Fitting an antibody to a Spo0E like sporulation regulatory protein

How do you grip a surface that is both charged and greasy? The site on this Spo0E like sporulation regulatory protein from Eubacteriales is mostly helical, and it mixes lysines and arginines with amides, aromatic rings and aliphatic side chains. Covering the nonpolar parts is favorable, but each polar group buried along the way loses water and needs a new partner.

The target sequence: MINISLTFDEEMKLYTLIKIELRHCIKEKRSYEKKLKKNEISEEWIKSTEHVMRYLDENIKAYKAIYNKLNKK

The starting binder, an antibody Fv: VH: QVQLVQSGAEVKKPGSSVKVSCKASGGTFDDNLLHWVRQAPGQGLEWMGGIILLTEDPDYNQRFKGRVTITADESTSTAYMELSSLRSEDTAVYYCARTNPGFTFKSPLVYWGQGTLVTVSS VL: DIVMTQTPLSLSVTPGQPASISCRSSQSLVNSHGNTYLHWYLQKPGQSPQLLIYFASNRQSGVPDRFSGSGSGTDFTLKISRVEAEDVGVYYCMQTLYTPPTFGQGTKLEIK

The two are predicted to dock like this:
Amino acid sequence: MINISLTFDEEMKLYTLIKIELRHCIKEKRSYEKKLKKNEISEEWIKSTEHVMRYLDENIKAYKAIYNKLNKK
Amino acid sequence: QVQLVQSGAEVKKPGSSVKVSCKASGGTFDDNLLHWVRQAPGQGLEWMGGIILLTEDPDYNQRFKGRVTITADESTSTAYMELSSLRSEDTAVYYCARTNPGFTFKSPLVYWGQGTLVTVSS
Amino acid sequence: DIVMTQTPLSLSVTPGQPASISCRSSQSLVNSHGNTYLHWYLQKPGQSPQLLIYFASNRQSGVPDRFSGSGSGTDFTLKISRVEAEDVGVYYCMQTLYTPPTFGQGTKLEIK
């Protein structure tokens, strides 16, 4: 565990950055999910798309945890 | 600009459940938090719980011991509060309320719905 | 849970006279950055609560400047410099620093 002391302005900047990145990752994952459902990803790219989506899932999980902590703090 | 419109009044029997909806318009739905606050007739205000709309992560007042479920549906811009195992003491006006955008869970409640009367009687 | 205690619970005021409502919390509402998580609401008869003062002393947009908030730590005061008929209703203080957020019991303001 690492403890960091932030000013109020630093906390608000971090809050905004995390919100923006989380919303972006969610939107990007939804876009890939829609394309896969409509067969708009060629077969040769399906496996790499699934890898990207797993990476987005990891980022979403981490950003959600940070965002929830900042909102509840 | 931000408006919160709640579902209509309900009359329920003890032991049943009620689900109150809160439809948001104006602003961005997932930009802030949504809370539920109730007020028994002639009484003060009691926080029931809230939800971080972007992550759909709820938080509850432990006084309700799992009888409350708070959810949201971004596609319809609607939040829900379900209270189960109703008792006569649950007769109250139920409000949804939101913070300003860019504020945290500790921020004041700025926008309030009109309230939904739930009457629990045998 | 943080207990919020309001005094008086009822207040009857002649129009044009000042009014003062106190709120005491069972713990300090000041965080490590010096911000105070105490807010004031007015619930007019038949209406939803409306925000008056946030973070102890900041007036919400559209709230007349005859309303002011002060205090820190555990003791807070809402003042109305000149009470008007539209100010009738129940006033609540609310803390949001600790979970669950909690409200005071309310102070009913009436016109004499």

Binder residues are marked heavy or light, and numbering runs sequentially along each chain. All structures and binding outcomes here are computed, with nothing measured by experiment. Each variant is built on and compared with the working design, the best so far. At first that is the starting binder, whose placement on the target is uncertain.

Would heavy N32G be a step backward for this binder? No, the prediction is more like standing still. Glycine removes an amide from CDR-H1 and frees the backbone, but neither version settles reliably on the target. The change is set aside.

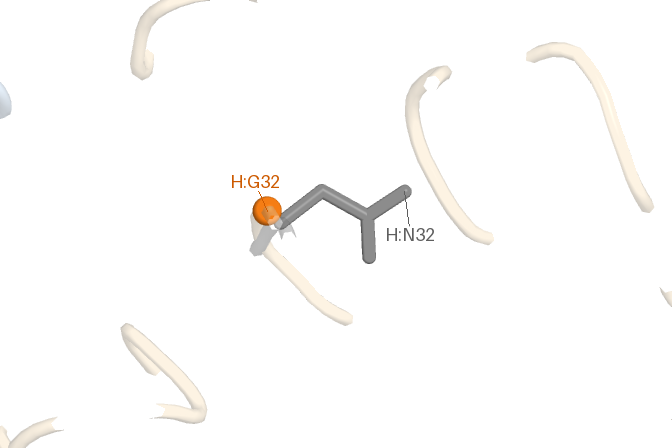
Heavy N32G, with the old side chain gray and the new residue orange; target residues, blue in these close-ups, are too distant to appear here. Each close-up shows one of several predicted models, with close polar atoms joined by dashes; a bond that most other predictions lack is treated as absent in the text.

Does light H33I strengthen binding to the target? No, predicted binding gets weaker, so histidine stays. Isoleucine takes away a flat ring and its hydrogen-bonding ability in CDR-L1. Either might matter, though there are no dependable contacts to check.

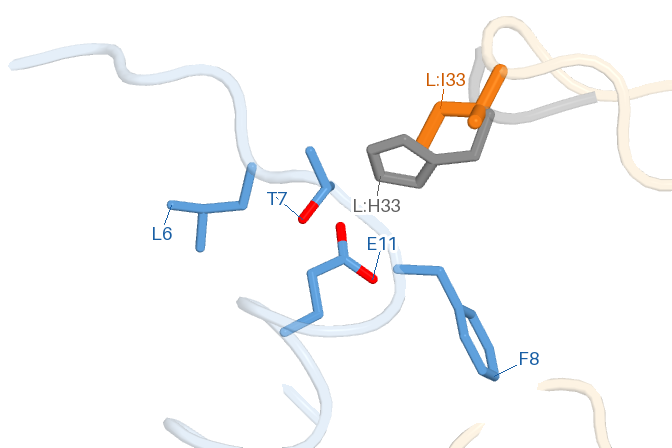
Light H33I, with target L6, T7, F8 and E11.

What is the net effect of making heavy L54N and heavy P58G together? A net loss in predicted binding, and both are dropped. CDR-H2 gives up a nonpolar side chain and a rigid proline at once, and with the placement unresolved, neither can be singled out.

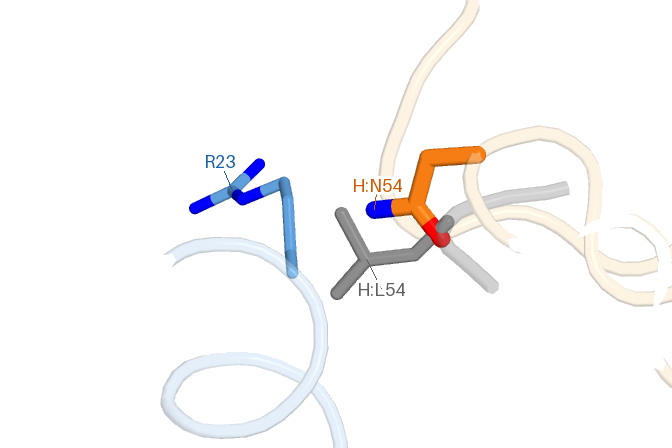
Heavy L54N near target R23, with the old binder laid onto the new pose.

Is heavy F103Q worth making? Not for binding, where little difference is expected. Trading an aromatic ring for a neutral amide in CDR-H3 leaves the binder's position just as uncertain, and the working design stands.

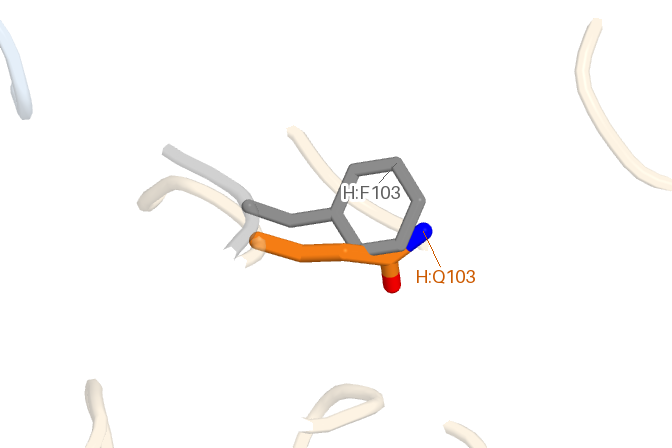
Heavy F103Q, with no target residue near enough to draw.

Does the variant with heavy D30N and heavy L54K bind more tightly than the working design? No, modelled binding is weaker, and it is discarded. Removing an acid from CDR-H1 and adding a base to CDR-H2 both make the binder more positive. That may suit this basic site poorly, though no reliable structure confirms it.

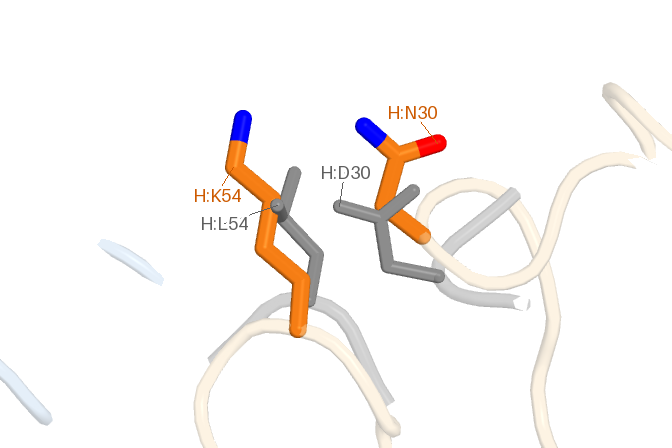
Heavy L54K and heavy D30N, with the old binder laid onto the new pose and no target residue in range.

Would heavy D57A set the binder back? No, its predicted binding stays about level. This variant can be placed on the target, with the CDR-H2 alanine just grazing target N68. So faint a contact offers little, and aspartate is retained.

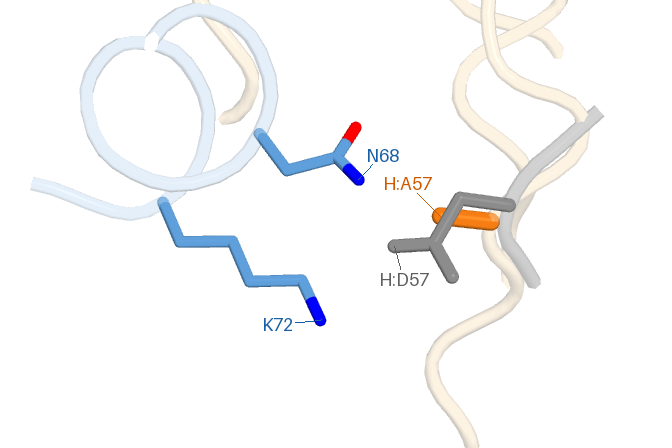
Heavy D57A, with target N68 and K72.

Does heavy F105W strengthen binding? No, binding is computed to weaken, so phenylalanine stays. The larger ring may be hard to accommodate in CDR-H3, but neither model is firm enough to show a cause.

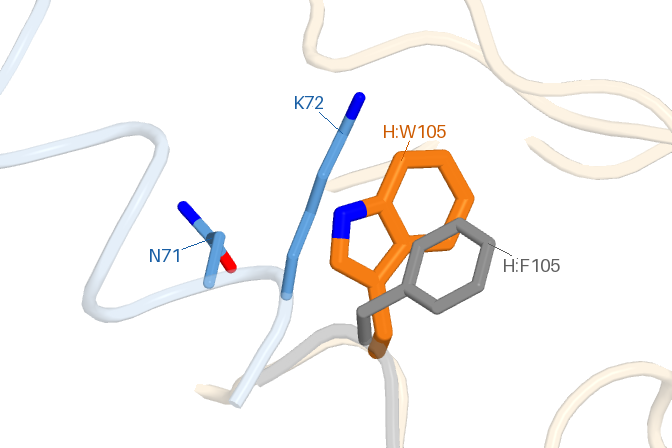
Heavy F105W, with target N71 and K72.

What does heavy T104Y do to binding on balance? No net effect is predicted. A large phenol replaces a small hydroxyl-bearing side chain in CDR-H3 without resolving how the binder sits, and threonine remains.

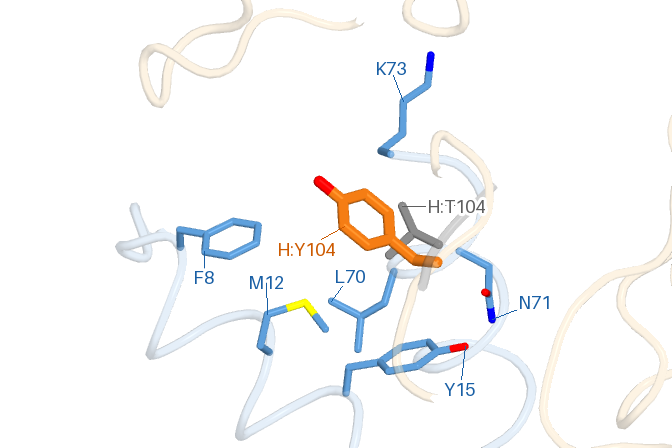
Heavy T104Y, with target F8, M12, Y15, L70, N71 and K73.

Is heavy P58Q worth a place? Probably not, as binding is predicted to fall. Contacts cannot be read here, but both variants lacking this proline fare worse, which suggests that its constrained backbone helps shape CDR-H2. Proline is kept.

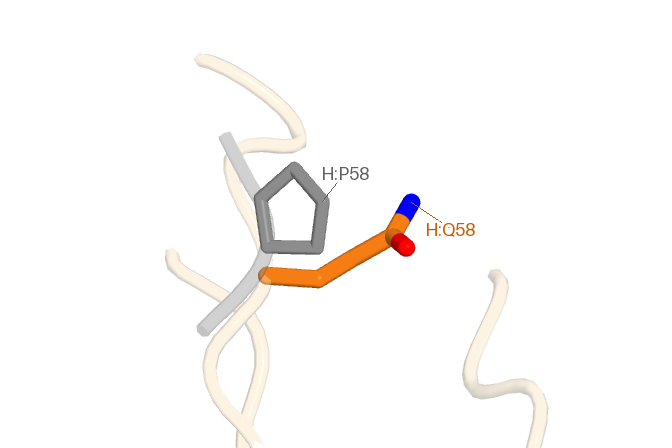
Heavy P58Q, with no target residue close enough to show.

Do heavy D31S and heavy L54V together give a tighter binder? No, binding is expected to be weaker, and neither is kept. CDR-H1 loses a negative charge while a nonpolar side chain in CDR-H2 gets shorter. With no trustworthy view of the interface, either could be responsible.

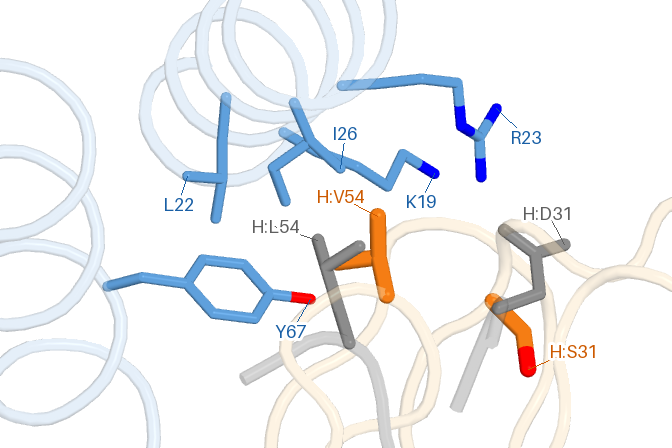
Heavy L54V and heavy D31S, with target K19, L22, R23, I26 and Y67.

Would heavy F103E be a step backward? No, it is a predicted step forward, and it enters the working design. The previously uncertain complex now has a defined arrangement, in which the backbone of heavy E103 hydrogen bonds to target Y15.

A backbone bond does not explain a preference for glutamate. Since the similarly sized glutamine makes no difference, the likely ingredient is negative charge, perhaps through a general attraction to the basic site.

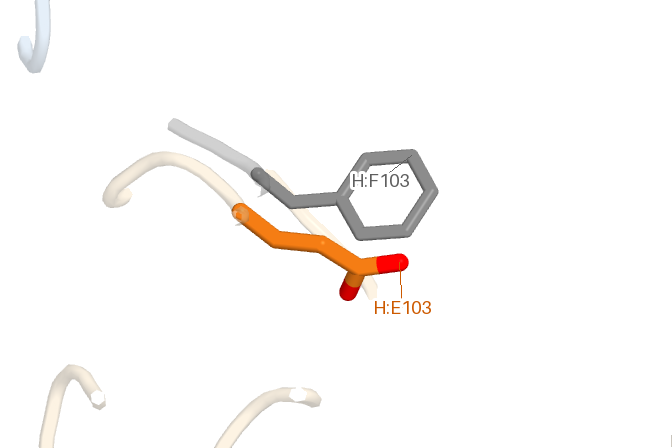
Heavy F103E, with no target residue within drawing distance.

Does heavy K106S strengthen binding? No, predicted binding gets far weaker, so lysine stays. This CDR-H3 lysine hydrogen bonds to the backbone of target K72 and K73 and rests against K72. Serine is probably too short to do the same, and with it the binder's placement becomes uncertain again. Even against a basic target, a positive side chain can find useful partners.

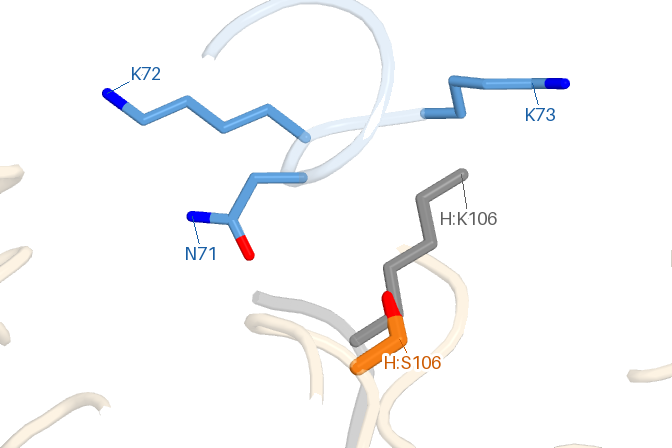
Heavy K106S, with target N71, K72 and K73.

What is the net effect of heavy N32G, now that heavy E103 is present? A net gain in predicted binding, and the change is carried forward. Neither asparagine nor glycine holds a consistent contact with the target, but other residues shift. The backbone of heavy D30 gains a hydrogen bond to target R23, heavy L54 trades contact with target K19 for R23, and heavy F105 trades target N71 for K72. Heavy T104 loses touch with target M12.

Glycine may let CDR-H1 adjust in a way that pays only once the binder is seated, which would fit its lack of effect in the starting design.

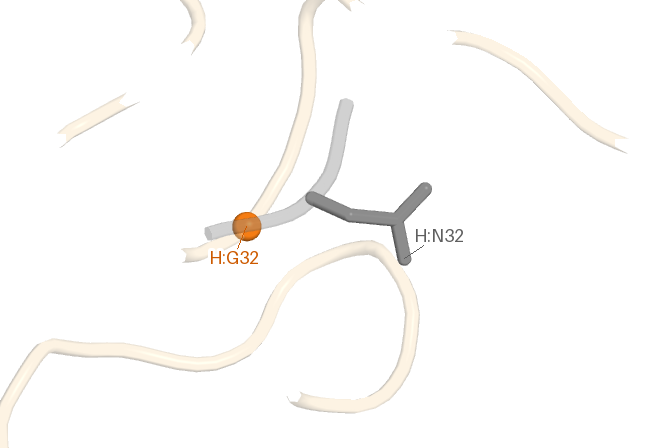
Heavy N32G, with no target residue near enough to appear.

Are heavy L33N and light H33Y worth making together? Probably, yes. A gain in binding is predicted, and both join the working design. Heavy L33 only brushes target N71, whereas asparagine hydrogen bonds to it, amide to amide. Light Y33 preserves the histidine's contacts with target T7, F8 and E11, including the hydrogen bond to E11, and adds a hydrogen bond to target K73. Elsewhere, heavy L54, T104 and F105 regain their contacts with target K19, M12 and N71, respectively.

A polar ring at light position 33 appears useful, which also fits the loss with isoleucine. Still, neither change is tested alone, so the gain belongs to the pair.

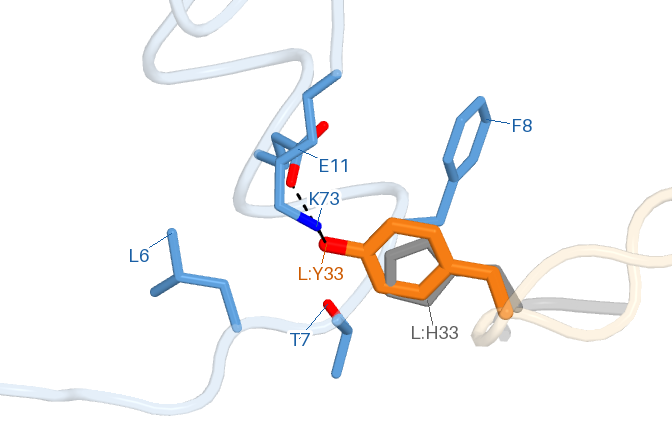
Light H33Y, with target L6, T7, F8, E11 and K73.

Does the heavy I52R variant bind more tightly than the working design? No, modelled binding is far weaker, and isoleucine stays. From CDR-H2 it nestles against target Y67, N68, N71 and K72. Arginine hydrogen bonds to target N71, but leaves Y67 and N68 and brings its positive charge close to K72.

The backbone bond from heavy D30 to target R23 also goes, as do the contacts of heavy L54 with target K19 and heavy T55 with target N68. Heavy L54 now meets target I26, and heavy E74 forms a salt bridge with target K27, but repulsion and lost packing seem to outweigh these gains.

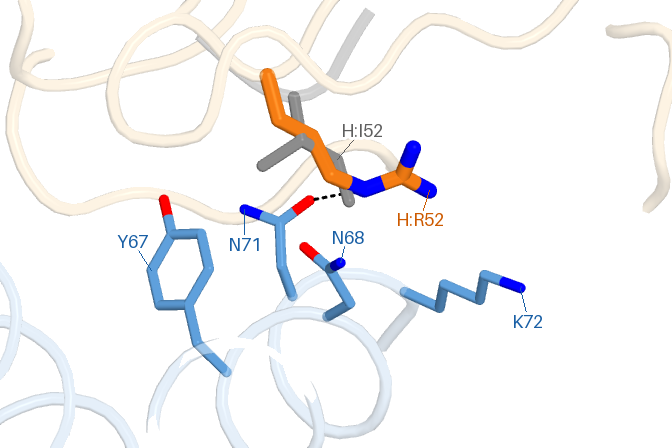
Heavy I52R, with target Y67, N68, N71 and K72.

Would heavy D30E with heavy L54W be a step backward? Yes, predicted binding worsens greatly, and both are rejected. Glutamate keeps the aspartate's salt bridge to target R23 but loses the backbone hydrogen bond to it. Tryptophan touches target K19, L22, R23 and Y67, as leucine does, and reaches I26 too. Meanwhile heavy D31 loses its salt bridge with target R23, and heavy T104 parts from target M12. The extra bulk may disturb the polar network around that arginine, though the two changes cannot be judged separately.

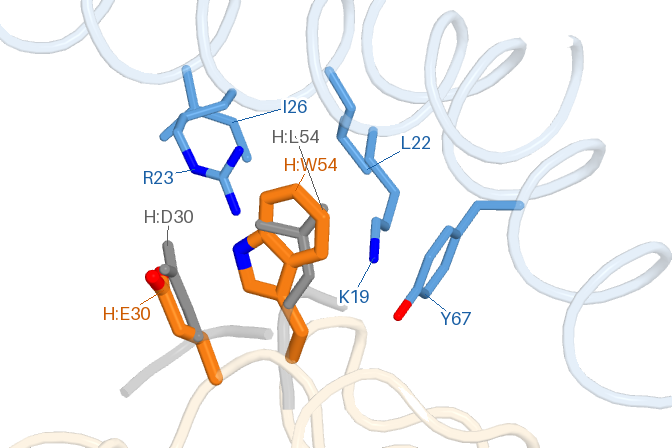
Heavy L54W and heavy D30E, with target K19, L22, R23, I26 and Y67.

The best design overall therefore carries heavy N32G, L33N and F103E, together with light H33Y. It is predicted to bind far better than the start, and its interface is modelled with confidence.

Its sequence: VH: QVQLVQSGAEVKKPGSSVKVSCKASGGTFDDGNLHWVRQAPGQGLEWMGGIILLTEDPDYNQRFKGRVTITADESTSTAYMELSSLRSEDTAVYYCARTNPGETFKSPLVYWGQGTLVTVSS VL: DIVMTQTPLSLSVTPGQPASISCRSSQSLVNSYGNTYLHWYLQKPGQSPQLLIYFASNRQSGVPDRFSGSGSGTDFTLKISRVEAEDVGVYYCMQTLYTPPTFGQGTKLEIK

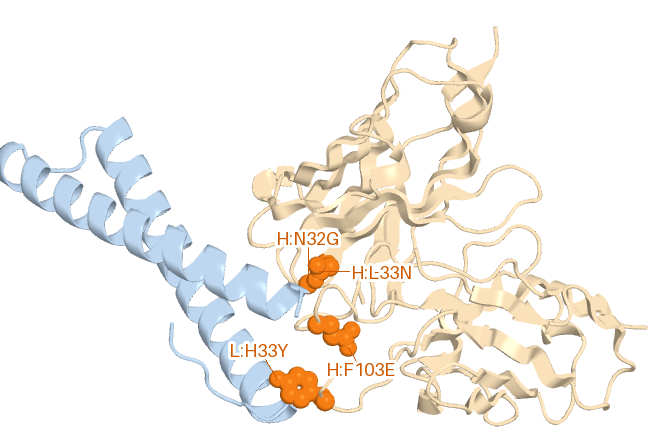
The whole final complex, with the target pale blue, the binder pale orange and the side chains that differ from the start as orange spheres.

So what does this target want? The predictions favor acids facing its basic residues: heavy D30 and D31 at target R23, with heavy D31 also reaching target K19, heavy D57 and D59 at target K72, and heavy E74 in the framework at target R30. Not every acid need be essential, since removing heavy D57 makes little difference to the starting binder. Glutamate is also favored at heavy 103, although it forms no salt bridge to the target, and with it in place, so is glycine at heavy 32.

Among these charges, the predictions favor moderately sized nonpolar side chains, with heavy I52 and L54 around target Y67 and heavy F105 against target N71 and K72. Small polar residues meet the target's amides, heavy N33 at target N71 and heavy T55 at target N68, while heavy T104 lies against target M12 and Y15. A long lysine at heavy 106 reaches the end of the target chain, and a hydrogen-bonding ring at light 33 spans target E11 and K73.

The predictions argue against arginine at heavy 52, a short side chain at heavy 106 and isoleucine at light 33, and against enlarging heavy F105 or removing heavy P58. Heavy L54 also looks best left alone, although every replacement there comes with a second change that may account for the loss.